User: What surface of the target, a DUF6941 family protein from Candidatus Binatus sp., does this minibinder cover?

Target: MKIEYALLADAAQAVGGKIFVLGGGWNVFRAASYPAPVHLAIAMGLGFTSNEVGIKYPLSVVVADEAGVPIIPEMKGQVETGQLAPDFPKGASVKIPVAININMPLPHPGTYGIVVTAGSSKTQLSFEAIFAGQKVQFAPEGSLPERGN

Starting binder: MSEEEKKKIRFIITVSAIVNGIPVRITFEIEVIVDDPDEYFEYEVTLNGKRVIAEYNGKKAIVKELN

Predicted starting complex, target first:
């Protein structure tokens, strides 16, 4: 059993054996002040083989700041599958889409991490929370002859 | 730090669905220490159209099953 993929998104739903993702792939969040409310989602696929039927695998989600301090309570739990259909291809893996949407406050700016554990598989998603109106500047072109070190 | 004097709320999300002919069950436990009355969070777990929401509002934990 493993996490085959995990993606940070604005929203996600698992329907009809598929994962539906809205606003995926970002890593920067902007707010005028903190604490700031956020809605985000984890879109993931859990892979099982026929040997793993009826086994309870640990499944957990932790959201923490850069210091490793959880900002909301951890989800600690498990996942299991029942019997595969008799006509399911032998030796094939089964991919189970799971979506977790979270509403929470971000207590301060900084780096946040979301750690998902599934069986012995582990993945981390991260993003930066910054102040709105924070400017990113590039070195001016044509400044010094040495290409603006 | 010791947490012995703070109130705890424990709540459980269970989501069960058939995914491509395969029964799947996910169970999560969430434990909240009641401290900040303005604290709020919500988890929604979705498995093949089955949706379960766990919400905490600083005093109260609610689990909602949708669909």
């Amino acid at each position: 059993m493993k996490i085959e993929y995990a993606l940070l998104a604005d929203a996600a739903q698992a329907v009809g054996g598929k994962i539906f993702v809205l606003g995926g792939g970002w890593n920067v969040f902007r707010a005028a002040s903190y604490p700031a409310p956020v809605h985000l989602a984890i879109a993931m696929g859990l892979g099982f083989t026929s040997n793993e039927v009826g086994i309870k695998y640990p499944l957990s989600v932790v959201v923490a700041d850069e210091a490793g301090v959880p900002i909301i309570p951890e989800m600690k739990g498990q996942v299991e599958t029942g019997q595969l259909a008799p006509d399911f291809p032998k030796g094939a893996s089964v991919k189970i889409p799971v979506a977790i949407n979270i509403n929470m406050p971000l207590p301060h700016p900084g780096t946040y991490g979301i750690v998902v554990t599934a069986g012995s598989s582990k993945t981390q998603l991260s993003f930066e929370a910054i102040f709105a109106g924070q400017k990113v500047q590039f070195a001016p072109e044509g400044s010094l002859p040495e290409r603006g070190n | 730090m010791s947490e012995e004097e703070k109130k705890k709320i424990r709540f459980i999300i269970t989501v069960s669905a058939i995914v491509n002919g395969i029964p799947v069950r996910i169970t999560f436990e969430i434990e909240v220490i009641v401290d900040d009355p303005d604290e709020y969070f919500e988890y929604e777990v979705t498995l093949n159209g089955k949706r379960v929401i766990a919400e905490y509002n600083g005093k109260k934990a609610i689990v909602k099953e949708l669909n």

Advisor: It covers exposed strand edges and the hydrophobic side chains between them. The binder's second strand pairs with the target's backbone from K76 to G82, and its third with A99 to N103. All structures and binding effects here are computed, not measured.

User: Is binding enhanced in the I30V, E44R mutant?

Advisor: No, predicted binding is essentially unaltered, so the starting design stays. In the second strand, valine still reaches target P73 and M75. In the third, arginine keeps the backbone hydrogen bond to target N101.

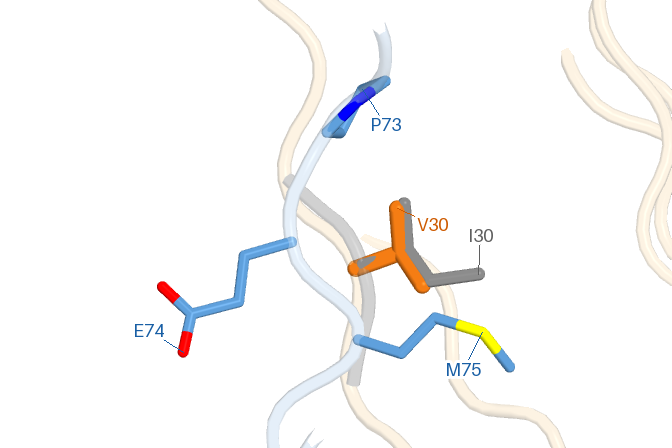
I30V beside target P73, E74 and M75, with the old side chain gray, the new one orange and target residues blue. The close-ups each come from a single predicted structure, whose polar contacts are dashed; the text goes by what most predictions agree on, which may be fewer bonds.

User: R51Y: keep or toss?

Advisor: Either; modelled binding is about the same, and the edit is left behind. R51, in the fourth strand, only grazes target Q13, and tyrosine finds no lasting contact.

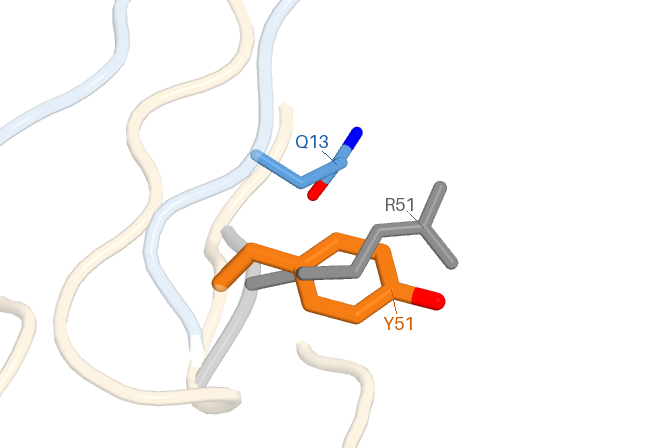
R51Y near target Q13.

User: Would dropping Y43R, E44K mean missing a better binder?

Advisor: No, drop it; predicted binding declines sharply. Arginine 43, in the third strand, still meets target I72, M75 and I102, but its hydrogen bond moves from the P73 backbone to that of N103. Lysine 44 keeps the pairing with target N101, while binder F41 loses I72 and P73. Charge among hydrophobic residues is a plausible cause, though the edits are not separated.

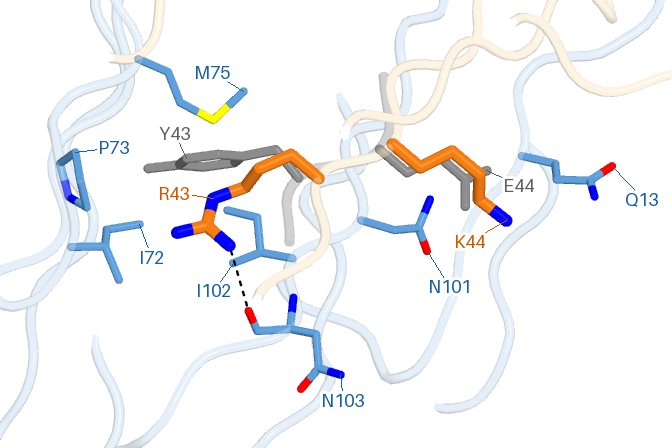
Y43R and E44K with target I72, P73, M75 and N101 to N103.

User: Does F28D, F41Y help or hurt?

Advisor: It hurts badly in the prediction. F28, in the second strand, lies against target L59, M75, K76 and I100, whereas aspartate only brushes L59, K76 and G77. Tyrosine 41 exchanges target I72 for M104. Replacing a large hydrophobic ring with a small charge probably costs much, but either edit may contribute.

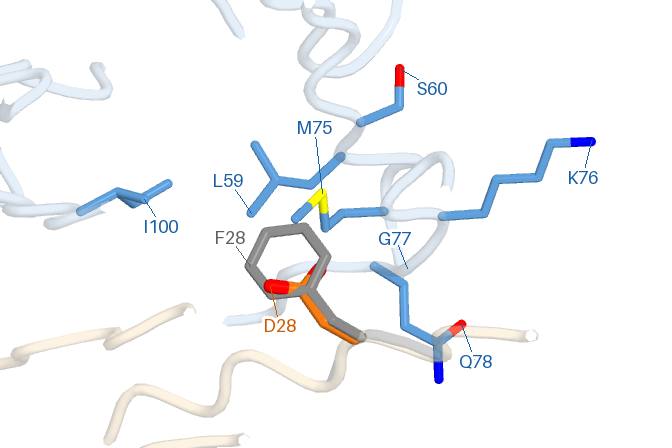
F28D with target L59, M75, K76, G77 and I100.

User: If the binder carried I30F, would binding get stronger?

Advisor: No, it is predicted to weaken. Isoleucine touches target P73 and M75, and phenylalanine keeps only M75. The ring seems to fit less well than a branched side chain.

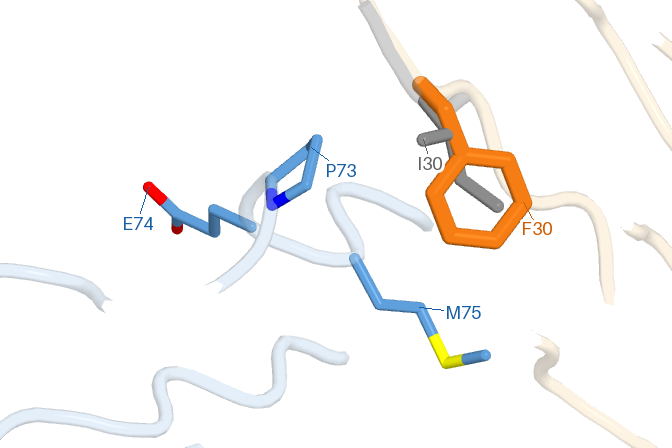
I30F beside target P73, E74 and M75.

User: Does E42R, T46V enhance binding?

Advisor: Yes, computed binding is enhanced, making this the best design so far. Both edits sit in the third strand. Valine 46 retains target A14 and the backbone bond to A99, and adds side-chain contact with Q13 and A99. Arginine 42 keeps the backbone bond to target N103 but loses glutamate's additional hydrogen bond. A methyl in place of threonine's hydroxyl may suit the two alanines, though neither edit can be credited alone.

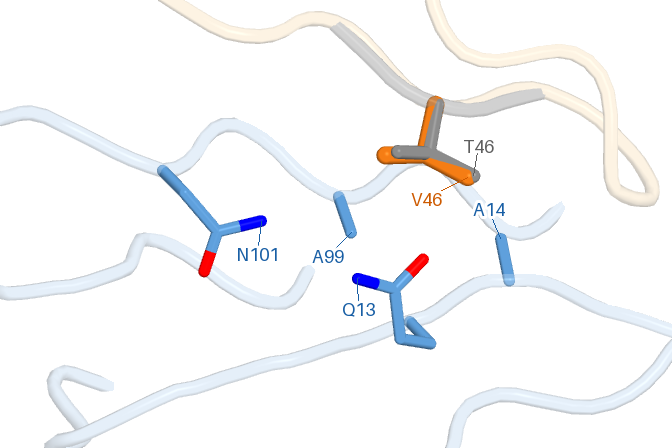
T46V with target Q13, A14, A99 and N101.

User: Keep or toss R42S?

Advisor: Keep; predicted binding improves, and this becomes the best design so far, with V46 carried along. Serine restores a second hydrogen bond to target N103. Binder E44 gains one to N101, and binder Y40 shifts from N103 to M104 and P105, while I30 loses P73. A short polar side chain may let this stretch settle more closely.

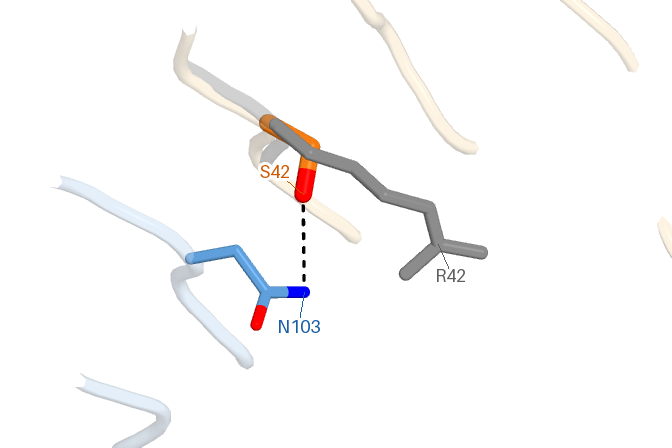
R42S beside target N103.

User: I'm tempted to skip I30V, N48I. Would I miss an improvement?

Advisor: No, modelled binding declines. In the loop after the third strand, N48 hydrogen-bonds to the backbone of target G16 and G17. Isoleucine touches G16 and keeps the backbone bond to A14, but its side chain cannot hydrogen-bond. Valine 30 regains target P73 and was tolerated earlier, so N48I is the likelier cause.

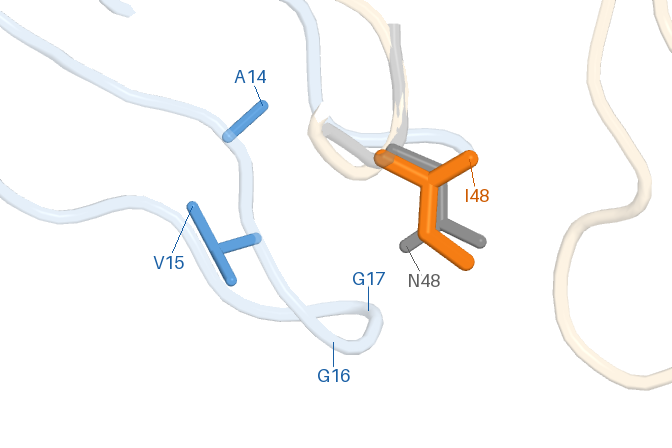
N48I with target A14, V15, G16 and G17.

User: Does V24I, F28W help or hurt?

Advisor: It hurts, by the prediction. Isoleucine 24, in the second strand, adds target T81 to its contact with I96, but tryptophan 28 loses I100. Binder Y40 also loses M104, and N48 its bond to G17. The larger ring may fit poorly, though its effect is not isolated.

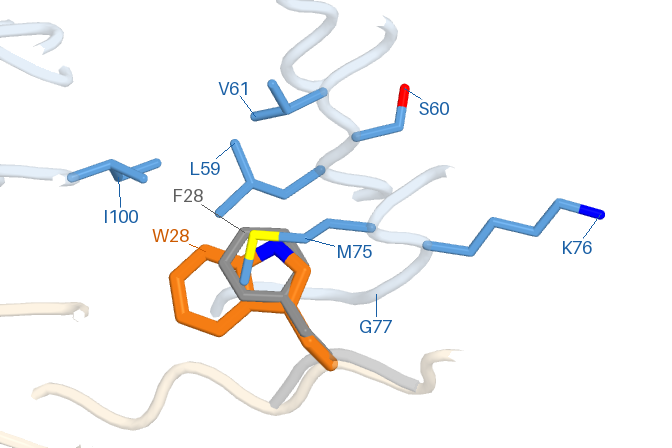
F28W with target L59, M75, K76 and I100.

User: Would I22V strengthen binding?

Advisor: No, predicted binding stays about the same, so I22 remains. Early in the second strand, valine reaches the same target T81, L84 and V94, suggesting the extra carbon is dispensable.

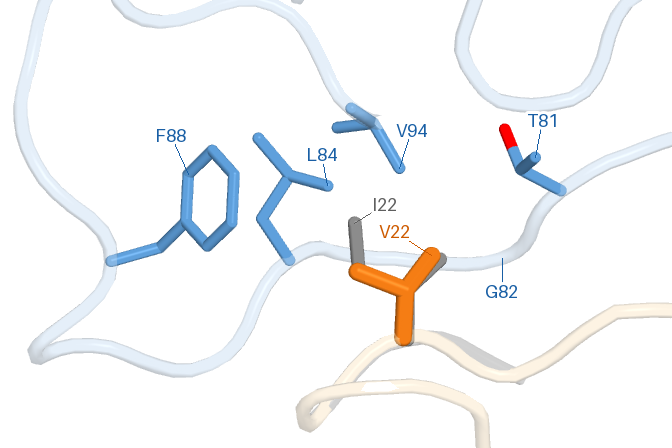
I22V with target T81, L84 and V94.

User: Is binding enhanced by Y43V?

Advisor: No, computed binding is essentially unaltered, and Y43 stays. Valine keeps target M75 but gives up I72, I102 and the hydrogen bond to P73. Binder F28, I30 and F41 gain target V61, P73 and M104 respectively, which may compensate. The tyrosine ring appears inessential, so its loss alone is unlikely to explain the Y43R, E44K result.

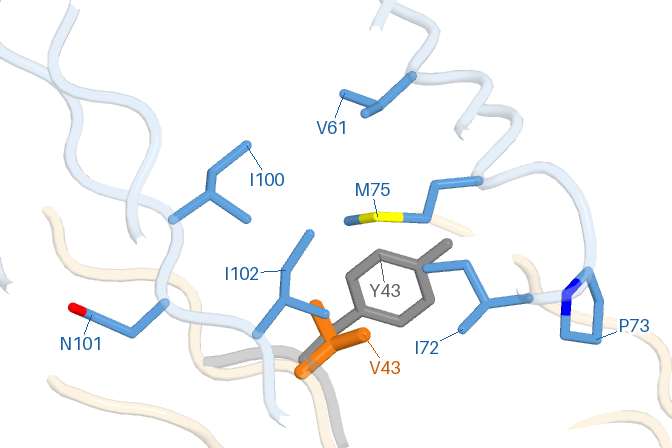
Y43V with target I72, P73, M75 and I102.

User: I22Y, S42K: keep or toss?

Advisor: Toss; predicted binding worsens. Tyrosine 22 trades target T81 for F88. Lysine 42 lies against target N103 without serine's extra hydrogen bond, and binder Y40 loses M104 and P105. This echoes arginine at 42, but either edit could be responsible.

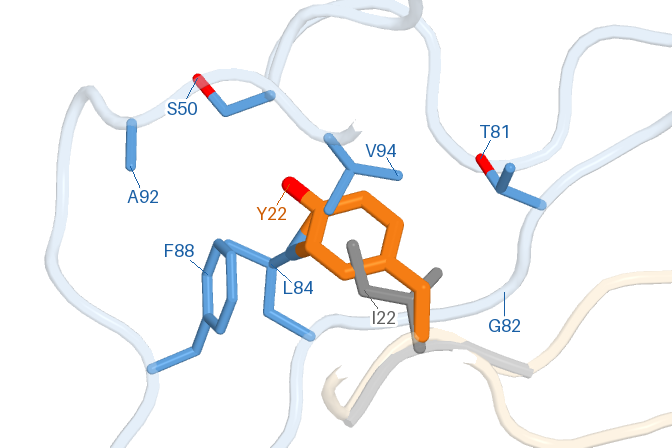
I22Y with target T81, L84, F88 and V94.

User: If I drop I22Y, E44V, do I lose a better binder?

Advisor: No, modelled binding declines. Tyrosine 22 leaves target T81 and L84 for V53 and F88, keeping V94. Valine 44 retains the backbone pairing with target N101 but loses the side-chain bond. Both mutants containing I22Y fare worse, which casts suspicion on the ring without isolating it.

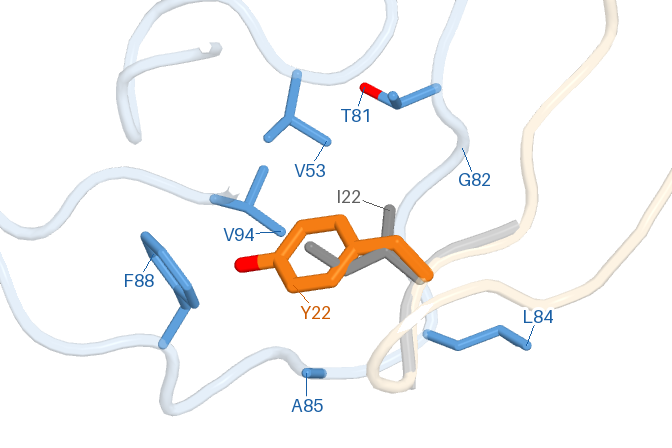
I22Y with target V53, T81, L84, F88 and V94.

User: Does Y40P help or hurt?

Advisor: It is predicted to hurt. Y40, in the loop before the third strand, rests against target M104 and P105, which proline scarcely reaches. Binder E39 and F41 pick up those contacts, apparently without making up the loss. Proline may also constrain the loop.

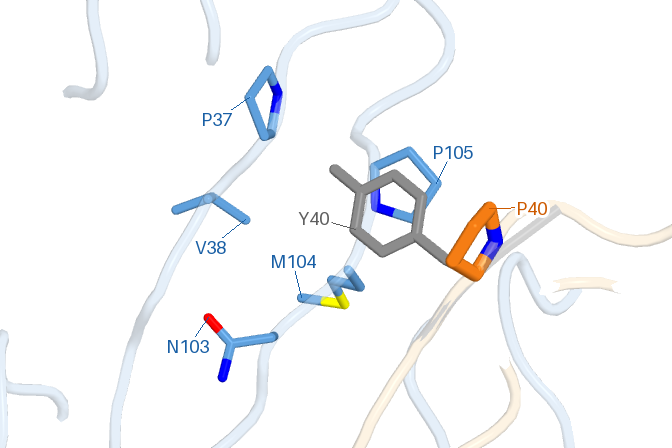
Y40P with target N103, M104 and P105.

User: With E29A, I30F, would binding get stronger?

Advisor: No, it would weaken greatly in the prediction. Alanine 29 keeps the backbone bond to target K76, while phenylalanine 30 touches P73 instead of M75. Binder V32 loses P73, and Y40 loses M104 and P105. I30F was unfavorable alone in an earlier background, but E29A may add to the cost.

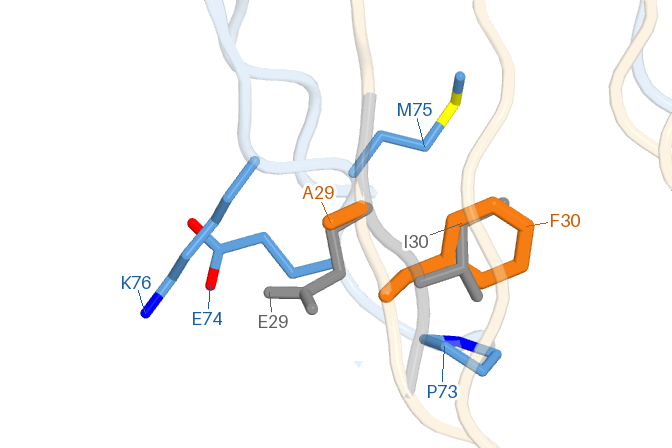
E29A and I30F with target P73 to K76.

User: Does E31D enhance binding?

Advisor: No, predicted binding is diminished. Both side chains only skim target P73, so the contacts do not explain it. Aspartate's lower preference for strands might matter here in the second strand.

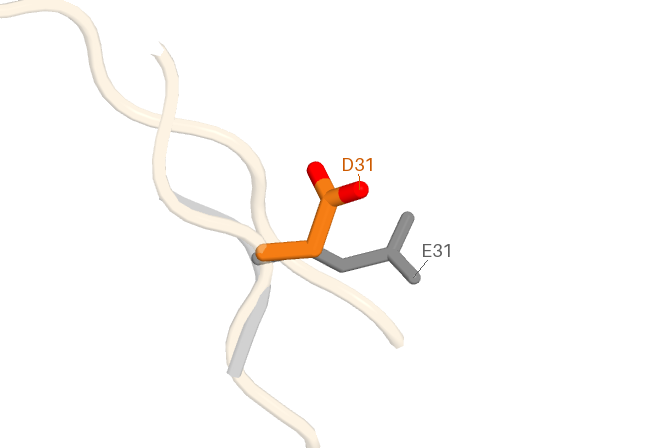
E31D, with no target residue close enough to be drawn.

User: Which design comes out best overall?

Advisor: The one carrying E42S and T46V. It is predicted to bind better than the start, with a confidently modelled interface.

Final binder: MSEEEKKKIRFIITVSAIVNGIPVRITFEIEVIVDDPDEYFSYEVVLNGKRVIAEYNGKKAIVKELN

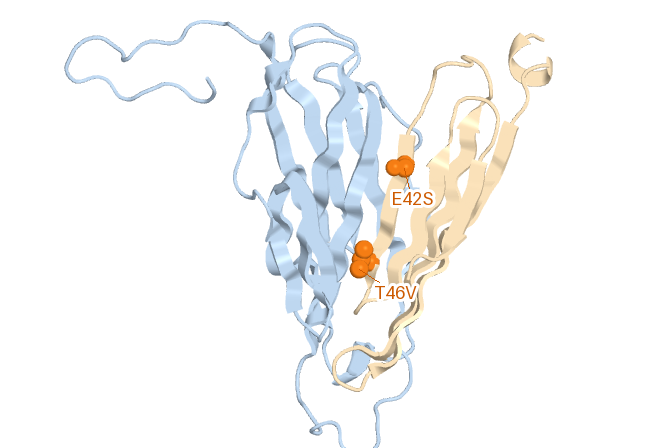
The final complex, with the target pale blue, the binder pale orange and side chains that differ from the start as orange spheres.

User: What does this target want from a binder?

Advisor: The predictions favor two strands pairing with its backbone, through binder positions 23, 25, 27 and 29 on one side and 42, 44 and 46 on the other, with a salt bridge from binder R25 to target E80.

Between them, they favor hydrophobic side chains: isoleucine or valine at 22 and 30, V24 and I26 against target I96 and V98, phenylalanine at 28, and tyrosine or valine at 43. The best design also has valine at 46 by target A14 and A99, and Y40 against M104 and P105. Its polar contacts include S42 with target N103, E44 with N101, and N48 with the G16 and G17 backbone.

The predictions disfavor phenylalanine at 30, proline at 40, aspartate at 31, and arginine in place of serine at 42. On weaker evidence from paired edits, they also argue against charge at 28 or 43, tryptophan at 28, tyrosine at 22 and isoleucine at 48.